# Editing a minibinder against a DUF4878 domain-containing protein

The target is a DUF4878 domain-containing protein from the FCB group.

Target sequence: MKILVSASLLVLTGLPMAESPDEAFEALINAFYDGDAIVVESHLSSGSLEMIDMMLVMVRMGPDQAAAELSEGLQIPLTGQELMNWTATDFIDAMINSPGIRDELPPREDIVVSGCDVQGGTGVVYLEVQDYSEAFPVSMVLEGDGWKLSQELIQSEL

Starting binder sequence: SEIRELAKEAKEELEDMKERMEDFLDEDKYSHYPESFRKKVRWFRSFFRRLFDNPIQKLEDYLAQ

Structure prediction before any mutation:
């Protein structure tokens, strides 16, 4: 009887088991290295997504200028007409998959999540990157279905 | 005029957005990150600053008339 009640509660909630912010960041960084823009986007906080939307507004206000500069900076061919039609997913896809970004990434194995601190709905994930002497704090926020990368980055935790 | 007030409001909104973008893309917030990452932050900051400055300048020119 107790086992059936416990199983029923899990089914009734319909929610995945809560993960820690370090597990969520692991999923995020793996998706980034895999080039999976949809999974990366799903791990961004609402404030981070609002920032991307603001950036897209500015790109659409100057699309030919943006296309010329982004083509060079990302090392991909872009037109102003393409940029006028970009979604947040398209922006993220370009940011994570372009040669201008990927050619400078360290190997995935050089980045190790070494721990996290959680206080209520906010958290900090600590990264160790090979050849760097100090761990990097990364801010996370709990929203809806899990921990997300926060637009309120490192400064608020230091 | 009504159009002039709308231009002032649009300029203020763009300036507020620019400030938010510059705060987000401030390389000093990433002081512990690799130089290659911080170079990308500086590049994107400069890129978006240029995109903001064009419409802001056009609104300033209109409002100076």
């Amino acid at each position: 009887m107790k086992i059936l009640v416990s199983a029923s509660l899990l089914v009734l909630t319909g929610l995945p088991m809560a993960e820690s912010p370090d597990e969520a960041f692991e999923a995020l960084i793996n998706a980034f290295y895999d080039g999976d823009a949809i999974v990366v986007e799903s791990h961004l906080s609402s404030g981070s997504l609002e920032m991307i939307d603001m950036m897209l507004v500015m790109v659409r206000m100057g699309p030919d200028q943006a296309a010329a500069e982004l083509s060079e900076g990302l090392q991909i061919p872009l037109t102003g007409q393409e940029l006028m039609n970009w979604t947040a997913t398209d922006f993220i896809d370009a940011m994570i998959n372009s040669p201008g970004i990927r050619d400078e990434l360290p190997p995935r194995e050089d980045i190790v999540v070494s721990g996290c601190d959680v206080q209520g709905g906010t958290g900090v994930v600590y990264l160790e990157v090979q050849d760097y002497s100090e761990a990097f704090p990364v801010s996370m926020v709990l929203e809806g279905d899990g921990w997300k990368l926060s637009q309120e980055l490192i400064q608020s935790e230091l | 005029s009504e159009i002039r007030e709308l231009a002032k409001e649009a300029k203020e909104e763009l300036e507020d957005m620019k400030e938010r973008m510059e705060d987000f893309l401030d390389e000093d917030k990433y002081s512990h990150y690799p130089e290659s990452f911080r170079k990308k932050v500086r590049w994107f900051r400069s890129f978006f600053r240029r995109l903001f400055d064009n419409p802001i300048q056009k609104l300033e020119d209109y409002l100076a008339q």

All structures and outcomes here are computed, with each effect inferred by comparing predicted interfaces rather than measured.

## Mutant 1: F to I at position 24, P to V at position 55

Binder F24, in the first helix, rests against target M51 and M55, while binder P55, in the second, meets target M61. Predicted affinity falls. V55 keeps its partner, but I24 reaches only target M51, and binder M17 loses target M58. The shorter isoleucine may cover these methionines less well.

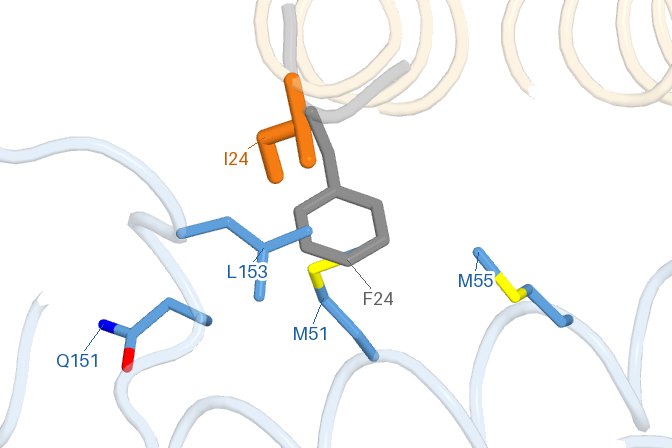
F to I at position 24 near target M51 and M55, with the old side chain gray, the new one orange and target residues blue. Here and below, any dashes link polar atoms that lie close in one sampled model; the discussion ignores those that don't recur across predictions.

## Mutant 2: K to N at position 40, W to F at position 43

In the second helix, binder K40 hydrogen-bonds to the backbone of target G100, touches I101 and forms a salt bridge with E104. Binder W43 lies across target E69, L70 and G73. The calculation disfavors the pair. N40 only grazes the target, and F43 retains just G73. Binder K39 takes over the salt bridge, but asparagine seems too short to supply lysine's other contacts.

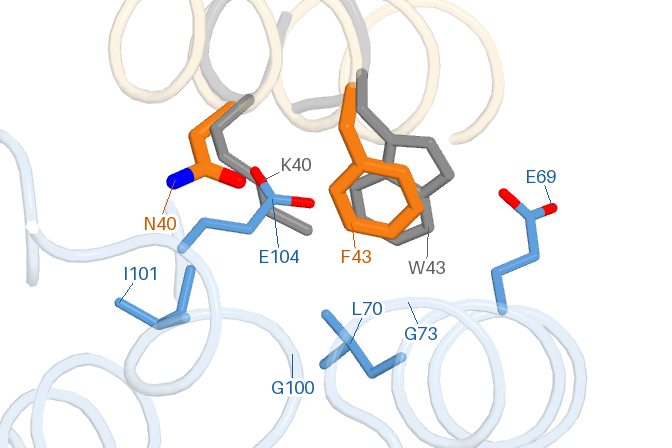
W to F at position 43 and K to N at position 40, with target E69, L70, G73, G100 and E104.

## Mutant 3: F to N at position 24, F to V at position 47, L to P at position 51

Binder F24 covers target M51 and M55. In the second helix, F47 meets target A66, E69 and L70, and L51 nestles among target M58, V59, Q65 and A66. The mutant comes out far behind in the prediction, with no reliable binding arrangement. All the edits remove hydrophobic surface, and proline may also disrupt the helix.

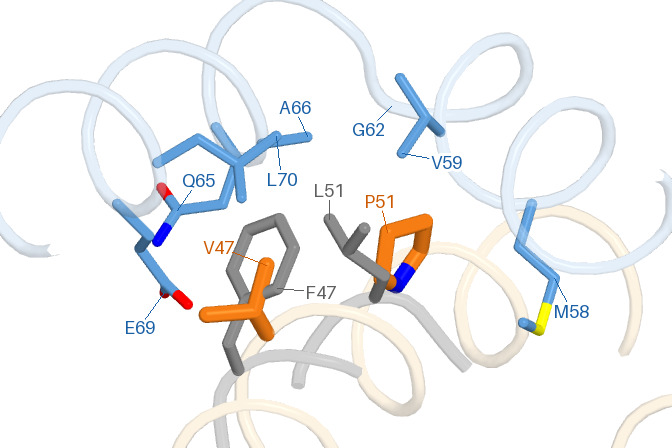
L to P at position 51 and F to V at position 47, with target M58, V59, A66 and L70.

## Mutant 4: M to W at position 17, F to V at position 24, P to M at position 55

Binder M17, in the first helix, touches target M54 and M58; F24 touches target M51 and M55, and P55 target M61. Predicted affinity is about the same, and the starting design remains the running best. The binder shifts: W17 meets target E50, M51 and M54, binder M55 reaches target M58 and M61, and V24 hardly engages. The larger residues may compensate for the smaller one.

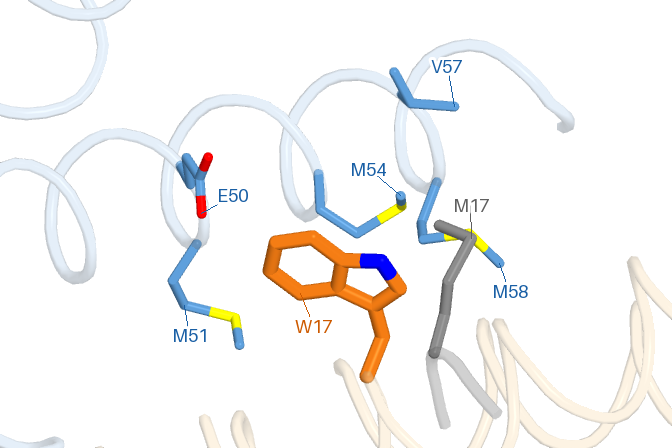
M to W at position 17, with target E50, M51, M54 and M58.

## Mutant 5: M to A at position 17, F to R at position 48, L to F at position 51

Binder M17 and L51 both contact target M58, and binder F48, in the second helix, leans on target M55. This combination underperforms badly in silico and cannot be placed with confidence. A charge among methionines, a truncated side chain and a bulky ring at position 51 could each contribute.

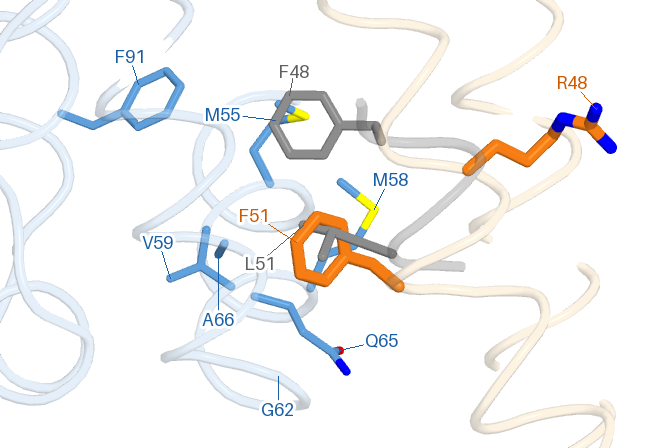
L to F at position 51 and F to R at position 48, with target M55, M58 and V59.

## Mutant 6: Y to N at position 33, P to E at position 34, L to I at position 51

In the binder's loop, Y33 touches target F136, and P34 touches target Y132 and F136. Binder L51 sits by target M58 and V59. Predicted affinity is much lower, and the binder's position becomes uncertain. Polar replacements probably suit the aromatic patch poorly, and isoleucine's branch near the backbone may fit differently from leucine's.

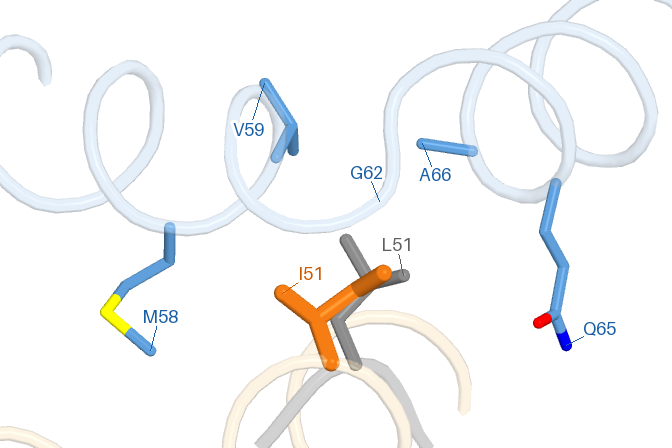
L to I at position 51, with target M58, V59, Q65 and A66.

## Mutant 7: R to Y at position 20, F to W at position 48

Binder R20, in the first helix, brushes target E50 and M51, and F48 contacts target M55. The mutant is disfavored by the calculation. Y20 finds no lasting partner. W48 spreads across target M54, M55 and M58, but binder M17, F24 and W43 each lose some contact, suggesting that the larger ring displaces its neighbors.

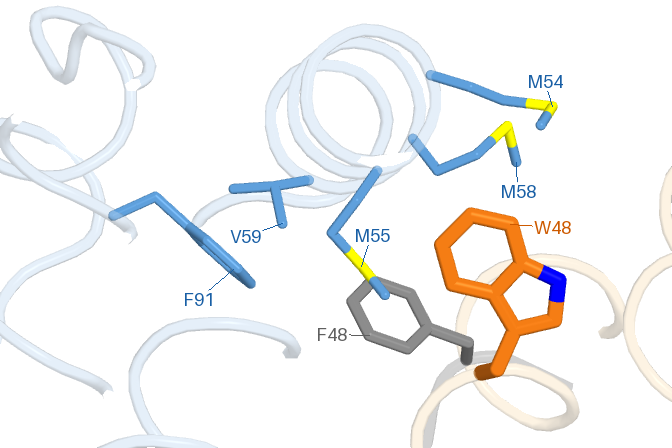
F to W at position 48, with target M54, M55 and M58.

## Mutant 8: L to H at position 14, Y to H at position 33, F to Y at position 47

Binder L14, in the first helix, lies against target M58 and M61, Y33 against target F136, and F47 against target A66, E69 and L70. Predicted affinity drops sharply, and no dependable complex emerges. Each edit makes a largely hydrophobic contact more polar, a plausible shared cost.

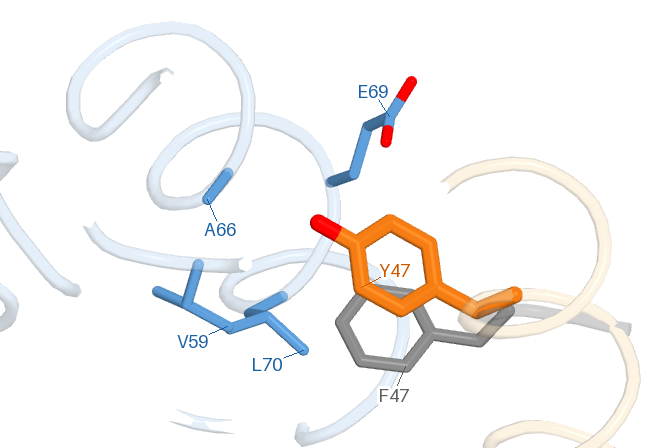
F to Y at position 47, with target A66, E69 and L70.

## Mutant 9: Y to L at position 30, Y to I at position 33

These binder loop tyrosines touch target L153 and F136, respectively. The prediction shows essentially no change, so neither edit is kept. L30 moves to target I154, and I33 still meets F136. Aliphatic side chains can apparently stand in for the rings here.

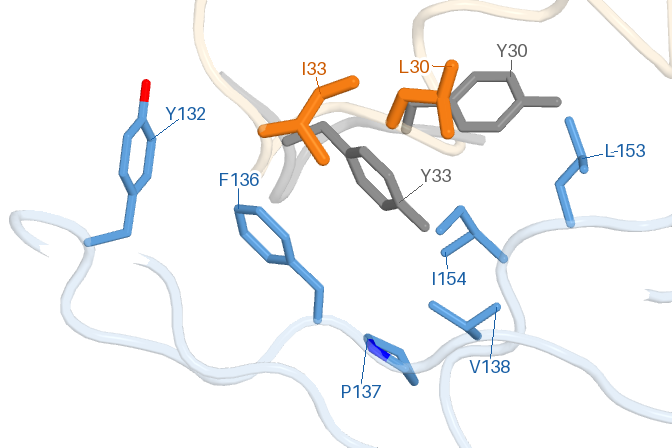
Y to I at position 33 and Y to L at position 30, with target F136, L153 and I154.

## Mutant 10: R to V at position 20, Y to W at position 30, K to S at position 40

Binder R20 skims target E50 and M51, Y30 touches target L153, and K40 engages target G100, I101 and E104. The mutant underperforms in silico. V20 gains contact with target M51 and M54, and W30 keeps L153, but S40 makes no persistent contact. As in mutant 2, shortening the lysine is a likely cost.

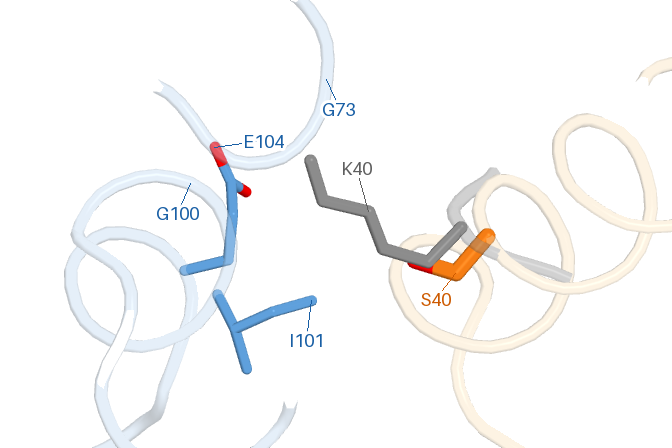
K to S at position 40, with target G100, I101 and E104.

## Mutant 11: Y to S at position 30, F to L at position 48

Binder Y30 rests on target L153, and F48 on target M55. Predicted affinity is lower. S30 disengages, and although L48 keeps its partner, the binder shifts, pulling F24 off target M55 and F44 off target M95. The smaller side chains may brace the original arrangement less well.

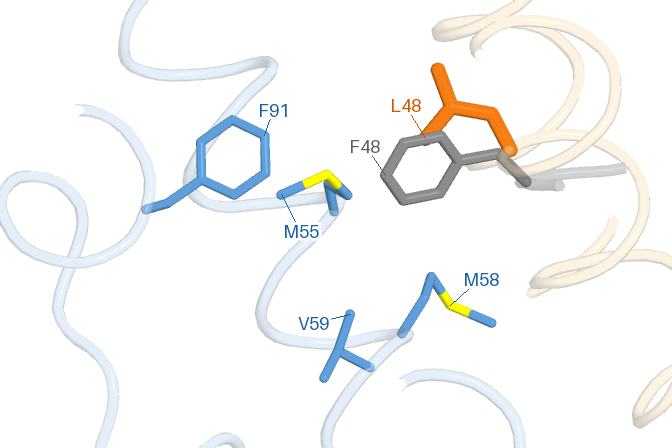
F to L at position 48, with target M55, M58 and V59.

## Mutant 12: I to E at position 3, H to K at position 32, P to Q at position 55

Binder I3, in the first helix, has no regular target partner. H32, in the loop, grazes target E134, F136 and L158, and P55 touches target M61. Predicted affinity rises, and this mutant becomes the running best with all three edits.

E3 stays off the interface, while K32 meets target P137. Q55 touches target M58 and M61 and hydrogen-bonds to the M61 backbone, and binder N54 gains a hydrogen bond to target Q65. Glutamine offers a donor that proline lacks and suits a helix better, though no edit can be credited alone.

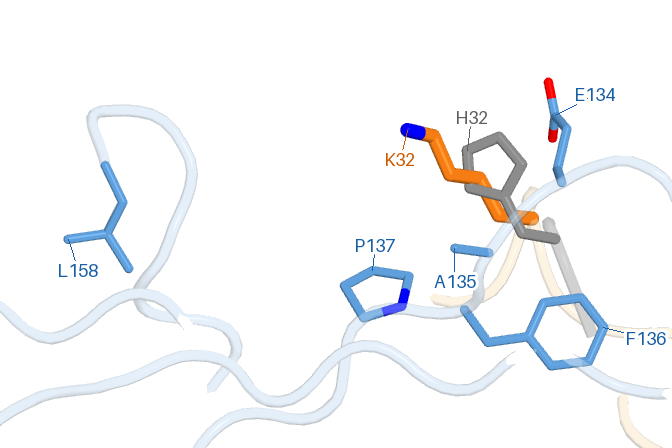
H to K at position 32, with target E134, F136, P137 and L158.

## Mutant 13: R to K at position 20, F to Y at position 24, Q to H at position 55

In the new running best, binder R20 forms a salt bridge with target E50, F24 contacts target M51, M55 and Q151, and Q55 engages target M58 and M61. The mutant comes out behind in the prediction. K20 loses the salt bridge, Y24 retains only target M51, and H55 keeps the backbone hydrogen bond but loses M58. Even conservative replacements seem to loosen the fit.

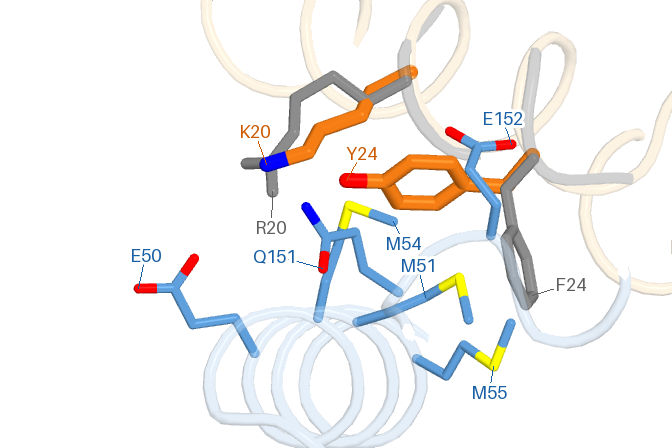
F to Y at position 24 and R to K at position 20, with target E50, M51, M55 and Q151.

## Mutant 14: K to N at position 40, W to F at position 43

The edits of mutant 2 now meet a different background, where binder K40 hydrogen-bonds to the target G100 backbone and W43 spans target E69, L70 and G73. Again predicted affinity falls. N40 merely brushes target I101, and F43 keeps only G73. With no salt bridge listed for K40 in this background, its reach to the backbone may be what matters.

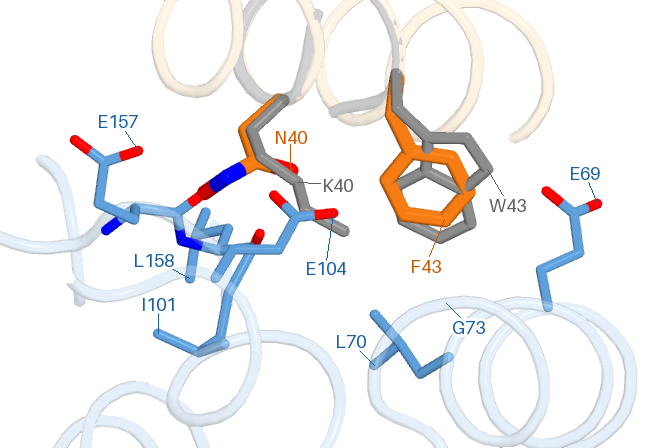
W to F at position 43 and K to N at position 40, with target E69, L70, G73 and I101.

## Mutant 15: F to I at position 47, F to W at position 52

Binder F47 covers target A66, E69 and L70, and F52, also in the second helix, touches target M58. The calculation disfavors these edits. I47 keeps only E69, W52 gains no partner, and binder L51 loses target M58 and V59. Isoleucine's shape or tryptophan's bulk may unseat the helix.

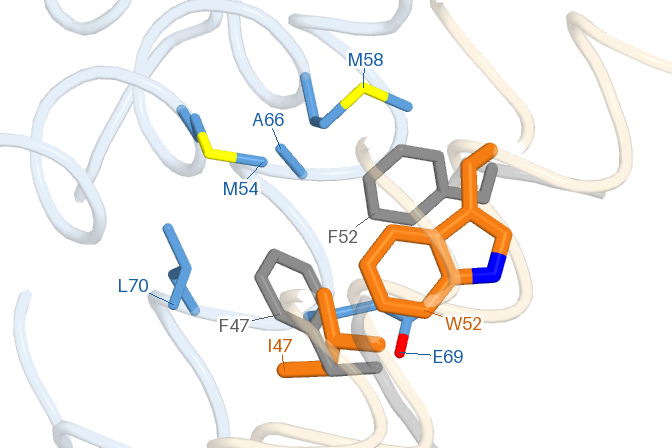
F to I at position 47 and F to W at position 52, with target M58, A66, E69 and L70.

## Mutant 16: Y to N at position 33, F to H at position 48, L to W at position 51

Binder Y33 touches target F136 and hydrogen-bonds to the P137 backbone. F48 meets target M55, and L51 sits among target M58, V59, Q65 and A66. Predicted affinity is far lower, with no trustworthy placement. Tryptophan may overfill the leucine's site, while the other edits weaken hydrophobic contacts.

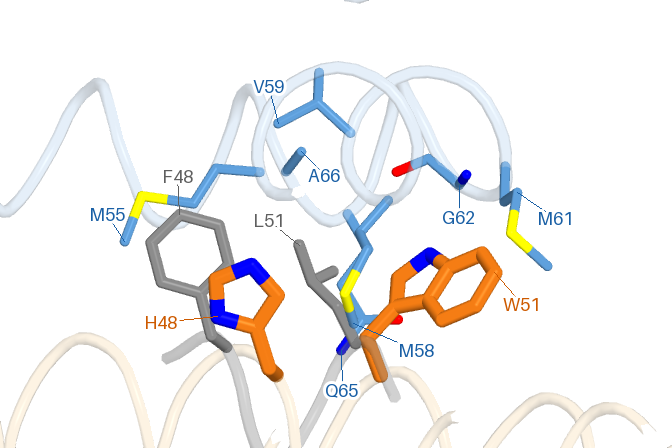
L to W at position 51 and F to H at position 48, with target M55, M58, V59 and A66.

## Mutant 17: W to F at position 43, F to L at position 47

A helical turn apart, binder W43 and F47 share target E69 and L70, and also touch G73 and A66, respectively. The mutant outperforms the running best in silico and replaces it, carrying both edits forward.

F43 keeps all the tryptophan's partners, and L47 holds E69 and L70. Binder M21 gains target M51 and M55, and F48 gains target M58, though Q55 loses it. The slimmer pair may let the helices settle closer to the target. Since F43 is tolerated here, suspicion in mutants 2 and 14 falls on N40, although F43 may depend on L47.

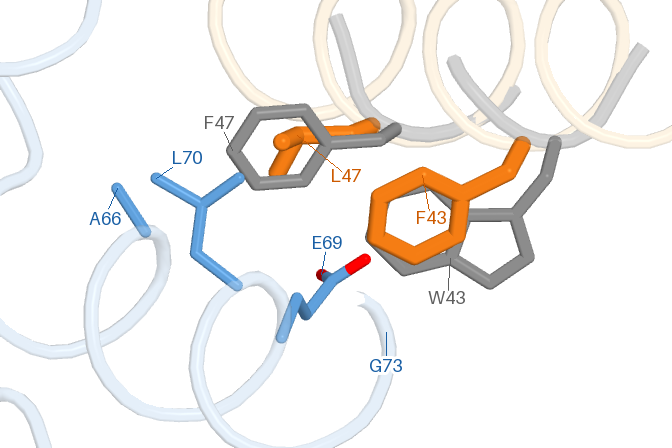
W to F at position 43 and F to L at position 47, with target A66, E69, L70 and G73.

## Mutant 18: K to G at position 32, N to D at position 54

Binder K32 now touches target L158 and makes a backbone hydrogen bond to target Y132. N54, in the second helix, hydrogen-bonds to target Q65. The pair comes out behind in the prediction. Both new residues make only glancing contact, and binder M21 loses target M51 and M55. Glycine may loosen the loop, and aspartate lacks asparagine's side-chain donor.

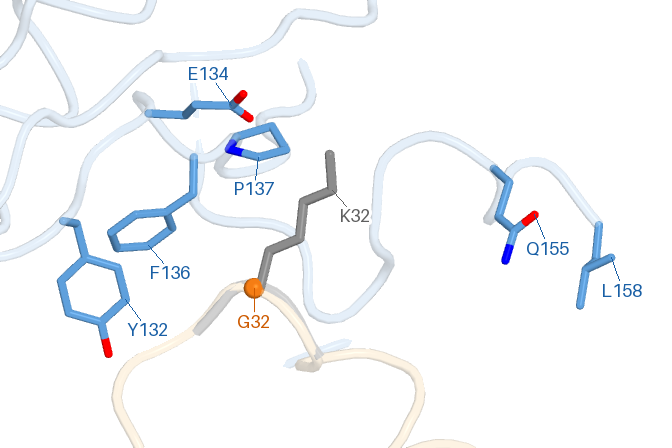
K to G at position 32, with target Y132, F136 and L158.

## Mutant 19: F to I at position 24, L to Y at position 25

Binder F24 contacts target M51, M55 and Q151, while its neighbor L25 just brushes target M55. The calculation strongly disfavors this mutant. I24 keeps only M51, Y25 finds no stable partner, and the binder shifts, taking M21 off target M51, M54 and M55. The loss exceeds that of mutant 1, which shares I24, so the tyrosine or the changed background may add to the cost.

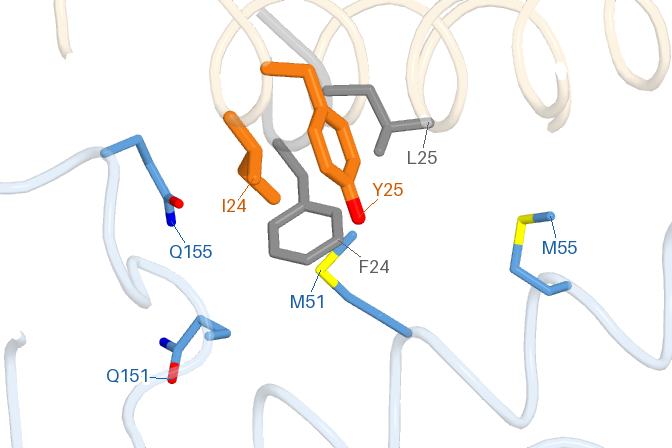
F to I at position 24 and L to Y at position 25, with target M51, M55 and Q151.

## The resulting design

Mutant 17 is the best overall, with a confidently modelled interface and a predicted affinity far above that of the start. It carries I to E at position 3, H to K at position 32, W to F at position 43, F to L at position 47 and P to Q at position 55.

Final binder sequence: SEERELAKEAKEELEDMKERMEDFLDEDKYSKYPESFRKKVRFFRSLFRRLFDNQIQKLEDYLAQ

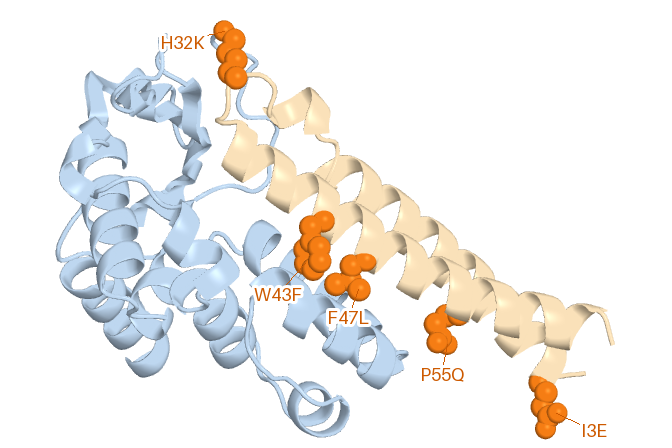
The whole final complex, with the target pale blue, the binder pale orange and side chains that differ from the start as orange spheres.

## What this target wants from a binder

The predictions favor hydrophobic cover for the target's M51, M54, M55, M58 and M61, supplied by binder L14, M17, M21, F24, F48, L51 and F52. They prefer phenylalanine at binder positions 24 and 48 and leucine at 51. Every mutant replacing that leucine falls far behind, although each also carries other edits. Against target E69, L70 and G73, the binder's F43 and L47 together are favored over the larger original pair.

Around this core, the favored design has polar side chains that reach specific partners: binder R20 to target E50, K40 to the G100 backbone, R50 to E69, N54 to Q65 and Q55 to the M61 backbone. In the binder's loop, K32 lies by target Y132 and L158, and positions 30 and 33 tolerate aliphatic residues.

The calculations argue against shortening binder K40, putting polar or charged groups into the hydrophobic core, and enlarging positions 48, 51 or 52. Because the edits come in groups, these preferences are inferences from recurring patterns.